Client: How can a small protein grip a surface where greasy and aromatic side chains lie among charged ones? The target is Sigma-70 region 2, from Chitinophaga.

Target sequence: MKRKVEQHNDKQLLRRLRTGDPNALNDAYRQYRVWLLVVATTYLTDEAEAKTLVEDFFIECWDKNLFKDVRVPLRTFLFKTLTERCKKQGIQINMYP

Starting minibinder: PSAKELAKEYQEAFKRTDDYEAIVDDFISKLKNGELTKEQAGAVFRLLVIVLADHADDPKAIQLAHRATDAYIKFLEENN

A model of the two together, with the target as the first chain:
């Protein structure tokens, strides 16, 4: 039941995001902020840095129109894209002591 | 064990088997049973996210990542 509702909400939310609805961006942020913050803290132990990263991530998705070409569930896109961004930043730091 | 040592134990477990579900279920069980400190839970969860994100093309890995994240969020809420 809960999983079905989340998938339905994701489809509608993604459609609204593709049309450039700024209320959809706010709704997506409110719905996924805690999730993405928790994921970001696996890479950035400082909660303030993790919060900034998540906020900047949503701004970038919007500014670069990244939702336009998303063909997977919104939740999956957000997880893959955020983790890829975090890994790239973390790898750069560890590789250049 | 320290958080770092426990995360290393989970990392070694991932090297020994492809049964990632068993490893994730073990973590979730320990979260529910109060067997982990906040530091231990965070370190292991961080490792799980890294490992499972590397397998993001596998639907099972995505499902496991969601299950682990849901359990970890609940742990944080209950231990705040």
């Amino acid at each position: 039941m809960k999983r079905k509702v989340e998938q339905h909400n994701d489809k509608q939310l993604l459609r609204r995001l593709r049309t450039g609805d700024p209320n959809a961006l706010n709704d997506a942020y409110r719905q996924y902020r805690v999730w993405l913050l928790v994921v970001a803290t696996t890479y950035l132990t400082d909660e303030a840095e993790a919060k900034t990263l998540v906020e900047d991530f949503f701004i970038e998705c919007w500014d670069k129109n990244l939702f336009k070409d998303v063909r997977v569930p919104l939740r999956t896109f957000l997880f893959k894209t955020l983790t890829e961004r975090c890994k790239k930043q973390g790898i750069q730091i560890n590789m250049y002591p | 064990p320290s958080a770092k040592e426990l995360a290393k134990e989970y990392q070694e477990a991932f090297k020994r088997t492809d049964d990632y579900e068993a490893i994730v279920d073990d973590f979730i069980s320990k979260l529910k049973n109060g067997e982990l400190t906040k530091e231990q839970a965070g370190a292991v969860f961080r490792l799980l996210v890294i490992v499972l994100a590397d397998h993001a093309d596998d639907p099972k890995a995505i499902q496991l990542a969601h299950r682990a994240t849901d359990a970890y969020i609940k742990f944080l809420e209950e231990n705040n």

Consultant: It has to cover nonpolar surface without cutting charges off from water or a partner. Every structure and binding outcome discussed here is computed rather than measured. The starting design has no reliably predicted placement on the target. It is our first template, meaning the best design so far, on which each trial is built.

Client: What happens with V49A in binder helix 3 and A65K in helix 4?

Consultant: The pair comes out behind in the prediction. One swap trims a nonpolar side chain and the other adds a long, charged one. Neither design has a dependable pose, so contacts cannot explain the difference. The template stays.

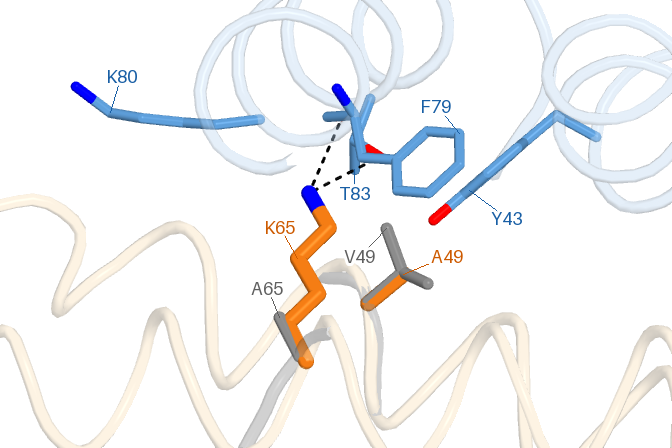
V49A and A65K near target Tyr43, Phe79, Lys80 and Thr83, with the old binder laid onto the new pose, old side chains gray, new ones orange and target residues blue. Dashes in these pictures mark polar contacts in a single prediction; only those that persist from model to model count as bonds in the text.

Client: And H66I, in helix 4?

Consultant: That is computed to be highly favorable. The binder now takes a well-defined position, with Ile66 against target Trp35 and Arg75. Isoleucine probably suits the indole ring and the arginine's hydrocarbon stem better than polar histidine does. This becomes the template.

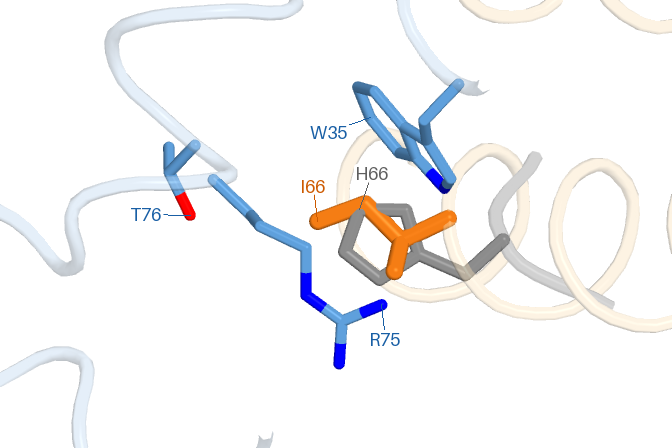
H66I with target Trp35, Arg75 and Thr76.

Client: What does R46Y do in helix 3?

Consultant: It is expected to reduce affinity, so Arg46 stays. Tyrosine keeps arginine's packing against target Thr42, adds contact with Tyr96 and hydrogen-bonds to Thr41. However, binder Val49 and Ile50 both lose contact with target Tyr43, which may cost more than the ring gains.

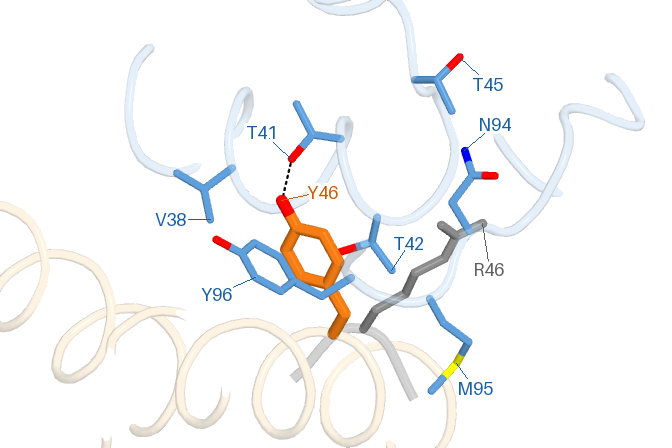
R46Y with target residues including Thr41, Thr42 and Tyr96.

Client: How about T69F, in helix 4?

Consultant: It comes out far behind in the prediction and is dropped. Binder Thr69 rests against target Trp35, whereas the phenylalanine variant has no reliable placement. The space beside that tryptophan is probably too tight for another ring.

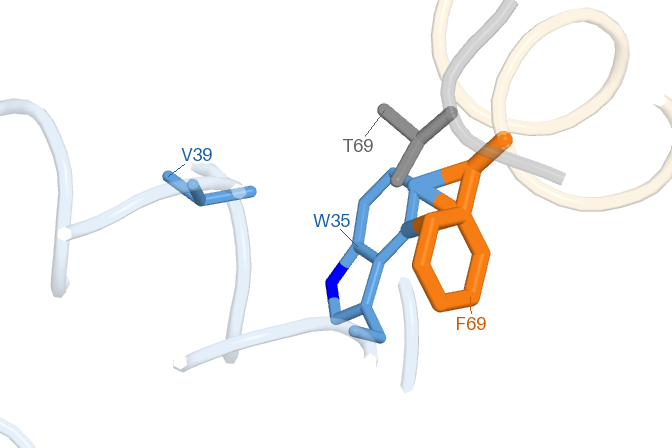
T69F with target Trp35 and Val39.

Client: What about A65E, in the same helix?

Consultant: The swap is computed to be strongly unfavorable, and the template keeps Ala65. Its methyl group lies against target Phe79, and with glutamate the pose becomes uncertain. A likely reason is the cost of taking a larger, charged group out of water and pressing it against a nonpolar ring.

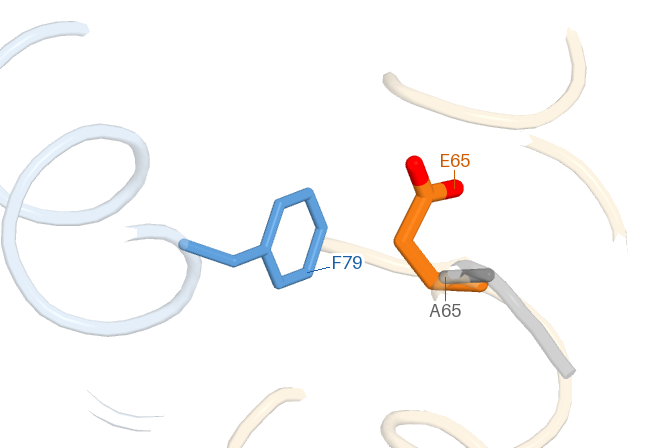
A65E with target Phe79.

Client: How does A56W fare, in the loop between helices 3 and 4?

Consultant: It comes out behind in the prediction and is not kept. Alanine and tryptophan both lean on target Lys80, so the extra bulk finds no new partner. The contacts do not otherwise explain the loss.

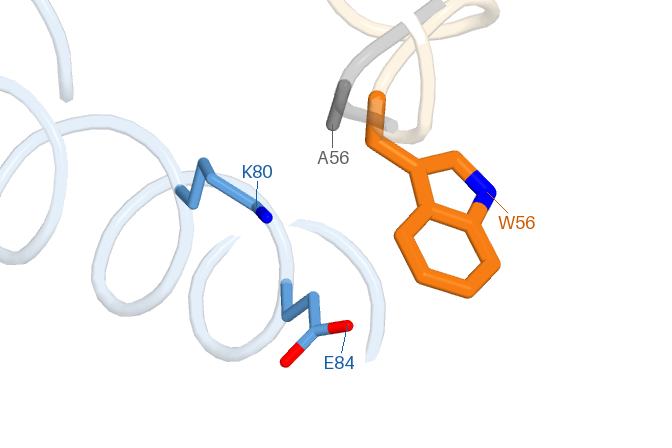
A56W with target Lys80 and Glu84.

Client: And Y72T, in helix 4?

Consultant: Expect reduced affinity from that one. Binder Tyr72 reaches target Val38, while threonine makes no lasting contact with the target, presumably because it is too short. Tyr72 remains.

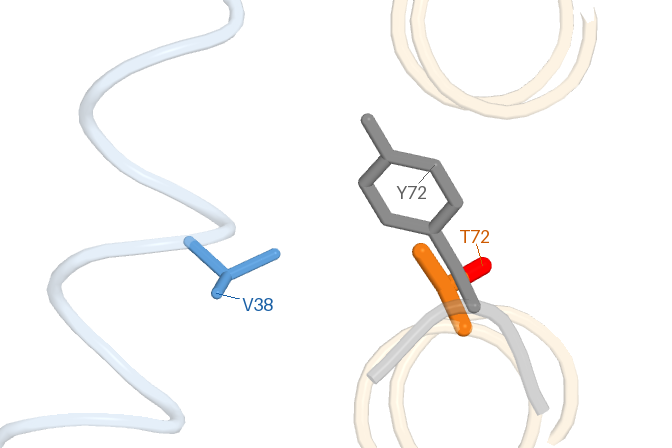
Y72T with target Val38.

Client: What if helix 4 takes I62Q and I66Q together?

Consultant: That design falls far behind in the prediction. In the template, Ile62 covers target Thr76 and Phe79, and Ile66 covers Trp35 and Arg75. With two glutamines, no convincing pose remains. Polar amides seem poor substitutes on this surface, although the trial cannot divide the blame between them. Neither is adopted.

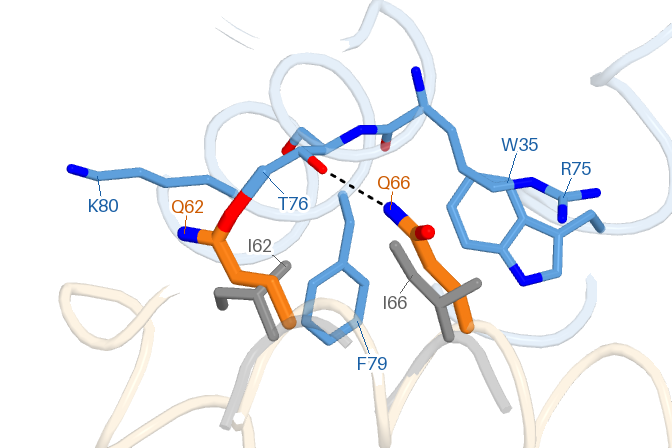
I62Q and I66Q with target Trp35, Arg75, Thr76, Phe79 and Lys80.

Client: And Q63Y with I66L, also in helix 4?

Consultant: Together they are computed to be unfavorable, so the template stands. Leu66 meets target Trp35 and Arg75 as isoleucine does. But Tyr63 loses the hydrogen bond that Gln63 makes to target Thr76 and finds no steady replacement, while binder Asp70 loses its hydrogen bond to target Trp35. Those losses may explain the result, but neither swap is tested alone.

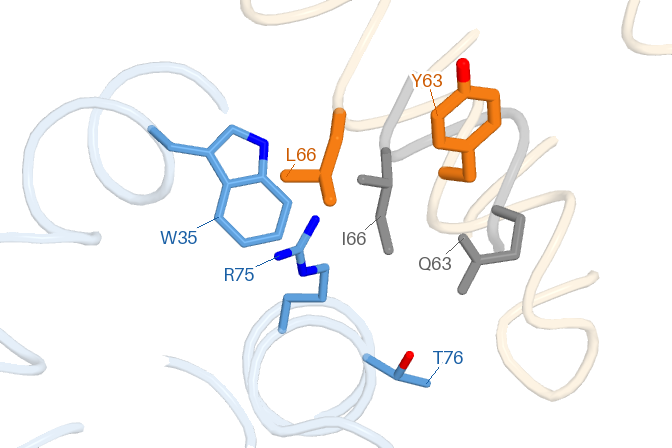
Q63Y and I66L with target Trp35, Arg75 and Thr76.

Client: What does I62V do?

Consultant: It is expected to enhance affinity and joins the template. Valine is one carbon smaller but still branched and nonpolar, and it keeps the packing against target Thr76 and Phe79. Elsewhere, binder Asp57 gains a salt bridge with target Lys80. Perhaps the smaller side chain lets the neighboring stretch settle closer.

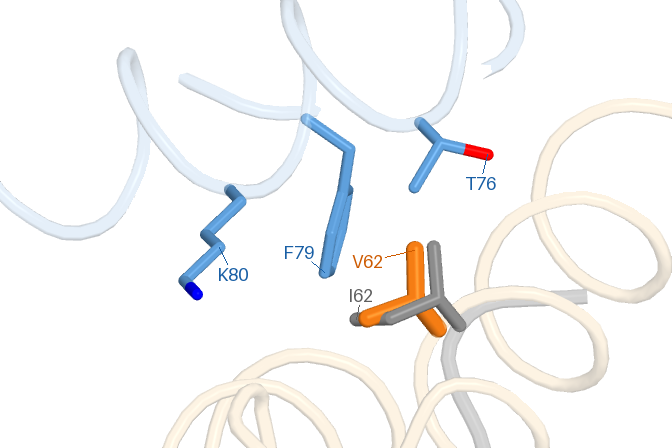
I62V with target Thr76, Phe79 and Lys80.

Client: How about A56Y in the loop, combined with D70Q in helix 4?

Consultant: The combination is expected to reduce affinity sharply and is discarded. In the template, Ala56 touches target Lys80, while Asp70 hydrogen-bonds to target Trp35 and forms a salt bridge with Arg75. The variant has no trustworthy pose. Neutral glutamine cannot make that salt bridge, but a large ring at position 56 is also unfavorable in A56W, so both swaps may contribute.

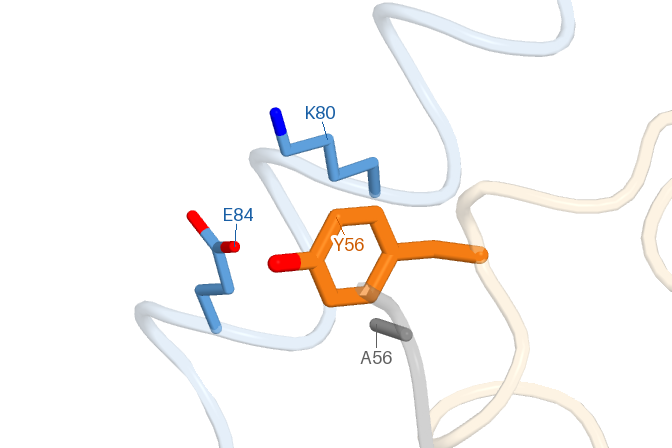
A56Y with target Lys80 and Glu84.

Client: What comes of L47I, in helix 3?

Consultant: It comes out ahead in the prediction and is carried forward. Leu47 has no consistent target contact, whereas Ile47 just grazes target Met95. Moving the side chain's branch may improve the fit, though so light a touch is a thin explanation.

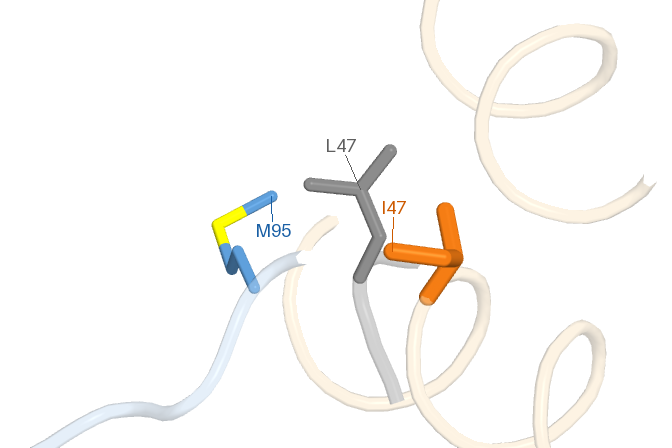
L47I with target Met95.

Client: And R46K in helix 3 with I73V in helix 4?

Consultant: This pair is computed to be favorable, and both enter the template. Lys46 still lies against target Thr42 but gives up arginine's hydrogen bond to that residue's backbone and its contact with Asn94. Val73, like isoleucine, sits against target Trp35 and Val38. The contacts do not account for the gain, and neither swap can be credited alone.

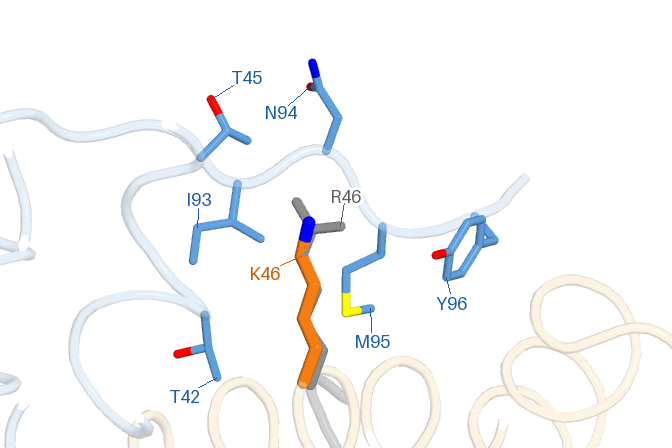
R46K with target residues including Thr42, Asn94 and Tyr96.

Client: What if I47L now puts leucine back?

Consultant: The reversal comes out behind in the prediction, so Ile47 stays. Isoleucine here brushes target Met95 and Tyr96, and leucine holds neither contact. The same preference thus appears in two backgrounds, suggesting that shape matters even at the rim of the interface.

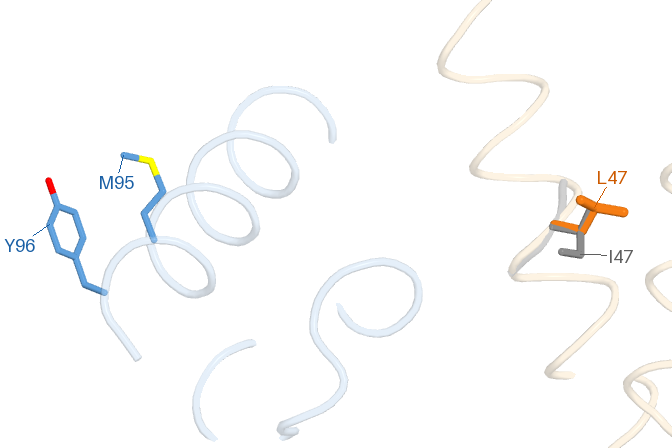
I47L with target Met95 and Tyr96.

Client: How does F45M fare, in helix 3?

Consultant: It is computed to be very unfavorable. Binder Phe45 lies across target Val38 and Thr42, while methionine makes no stable target contact. Binder Thr69 picks up contact with Val38, evidently too little to compensate. A rigid, flat ring probably fills this spot better than a flexible chain, and Phe45 is retained.

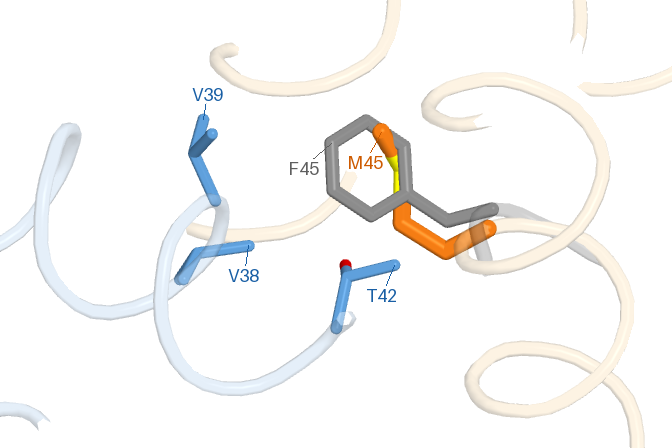
F45M with target Val38, Val39 and Thr42.

Client: What about K46S in helix 3 with T69Y in helix 4?

Consultant: They are expected to reduce affinity greatly, leaving the template unchanged. Binder Lys46 contacts target Thr42, and Thr69 nestles against target Trp35 and Val39, but the variant cannot be placed with confidence. Crowding at position 69 would agree with T69F, although shortening the lysine may also matter.

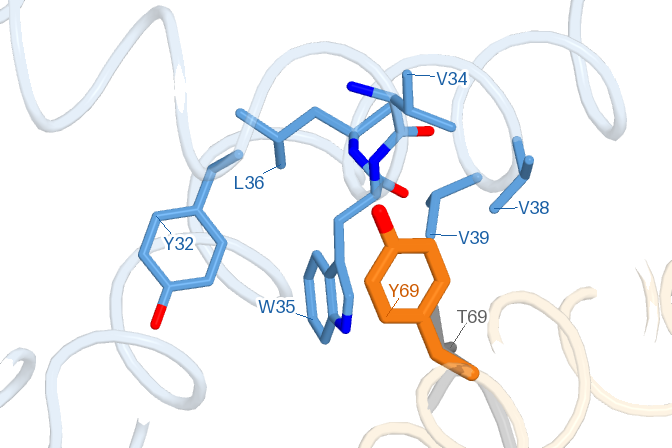
T69Y, with the variant laid onto the earlier design's pose, among target residues including Trp35, Val38 and Val39.

Client: Which design is best overall?

Consultant: The one carrying R46K, L47I, I62V, H66I and I73V. It comes out far ahead of the start, with a confidently predicted interface.

Final sequence: PSAKELAKEYQEAFKRTDDYEAIVDDFISKLKNGELTKEQAGAVFKILVIVLADHADDPKAVQLAIRATDAYVKFLEENN

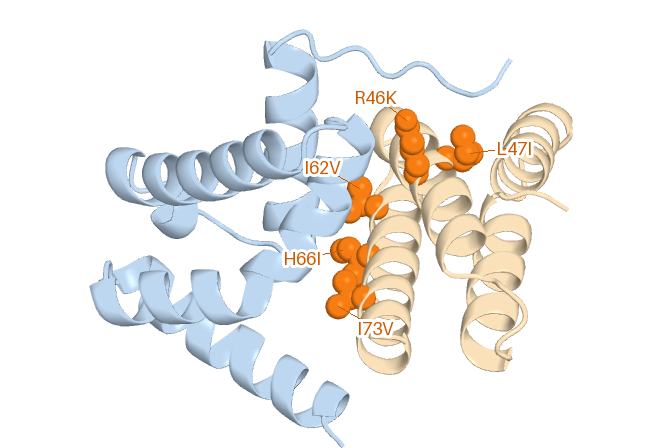
The whole final complex, with the target pale blue, the binder pale orange and side chains that differ from the start as orange spheres.

Client: So what does this target want from a binder?

Consultant: The predictions favor a closely fitted, mostly nonpolar face on binder helices 3 and 4. Isoleucine at 66, against target Trp35 and Arg75, brings the largest gain. Compact side chains suit the positions nearby: valine at 62, finally against target Thr76 and Lys80, alanine at 65 against Phe79, and threonine at 69 against Trp35 and Val39. Aromatic rings are favored at binder positions 45 and 72, both reaching target Val38, and isoleucine is preferred to leucine at 47. Binder Val49, Ala53 and Val73 extend the packing.

Polar contacts border that face in the model. Binder Asp70 pairs with target Arg3 and Arg75 and hydrogen-bonds to Trp35, while binder Asp54 pairs with target Lys87. Helix 1 meets the target's tail from Met95 to Pro97. No trial isolates these contacts, so their worth is less certain.

The predictions argue against large rings at binder positions 46, 56 and 69, glutamate at 65, glutamines at 62 and 66 together, and giving up the rings at 45 or 72.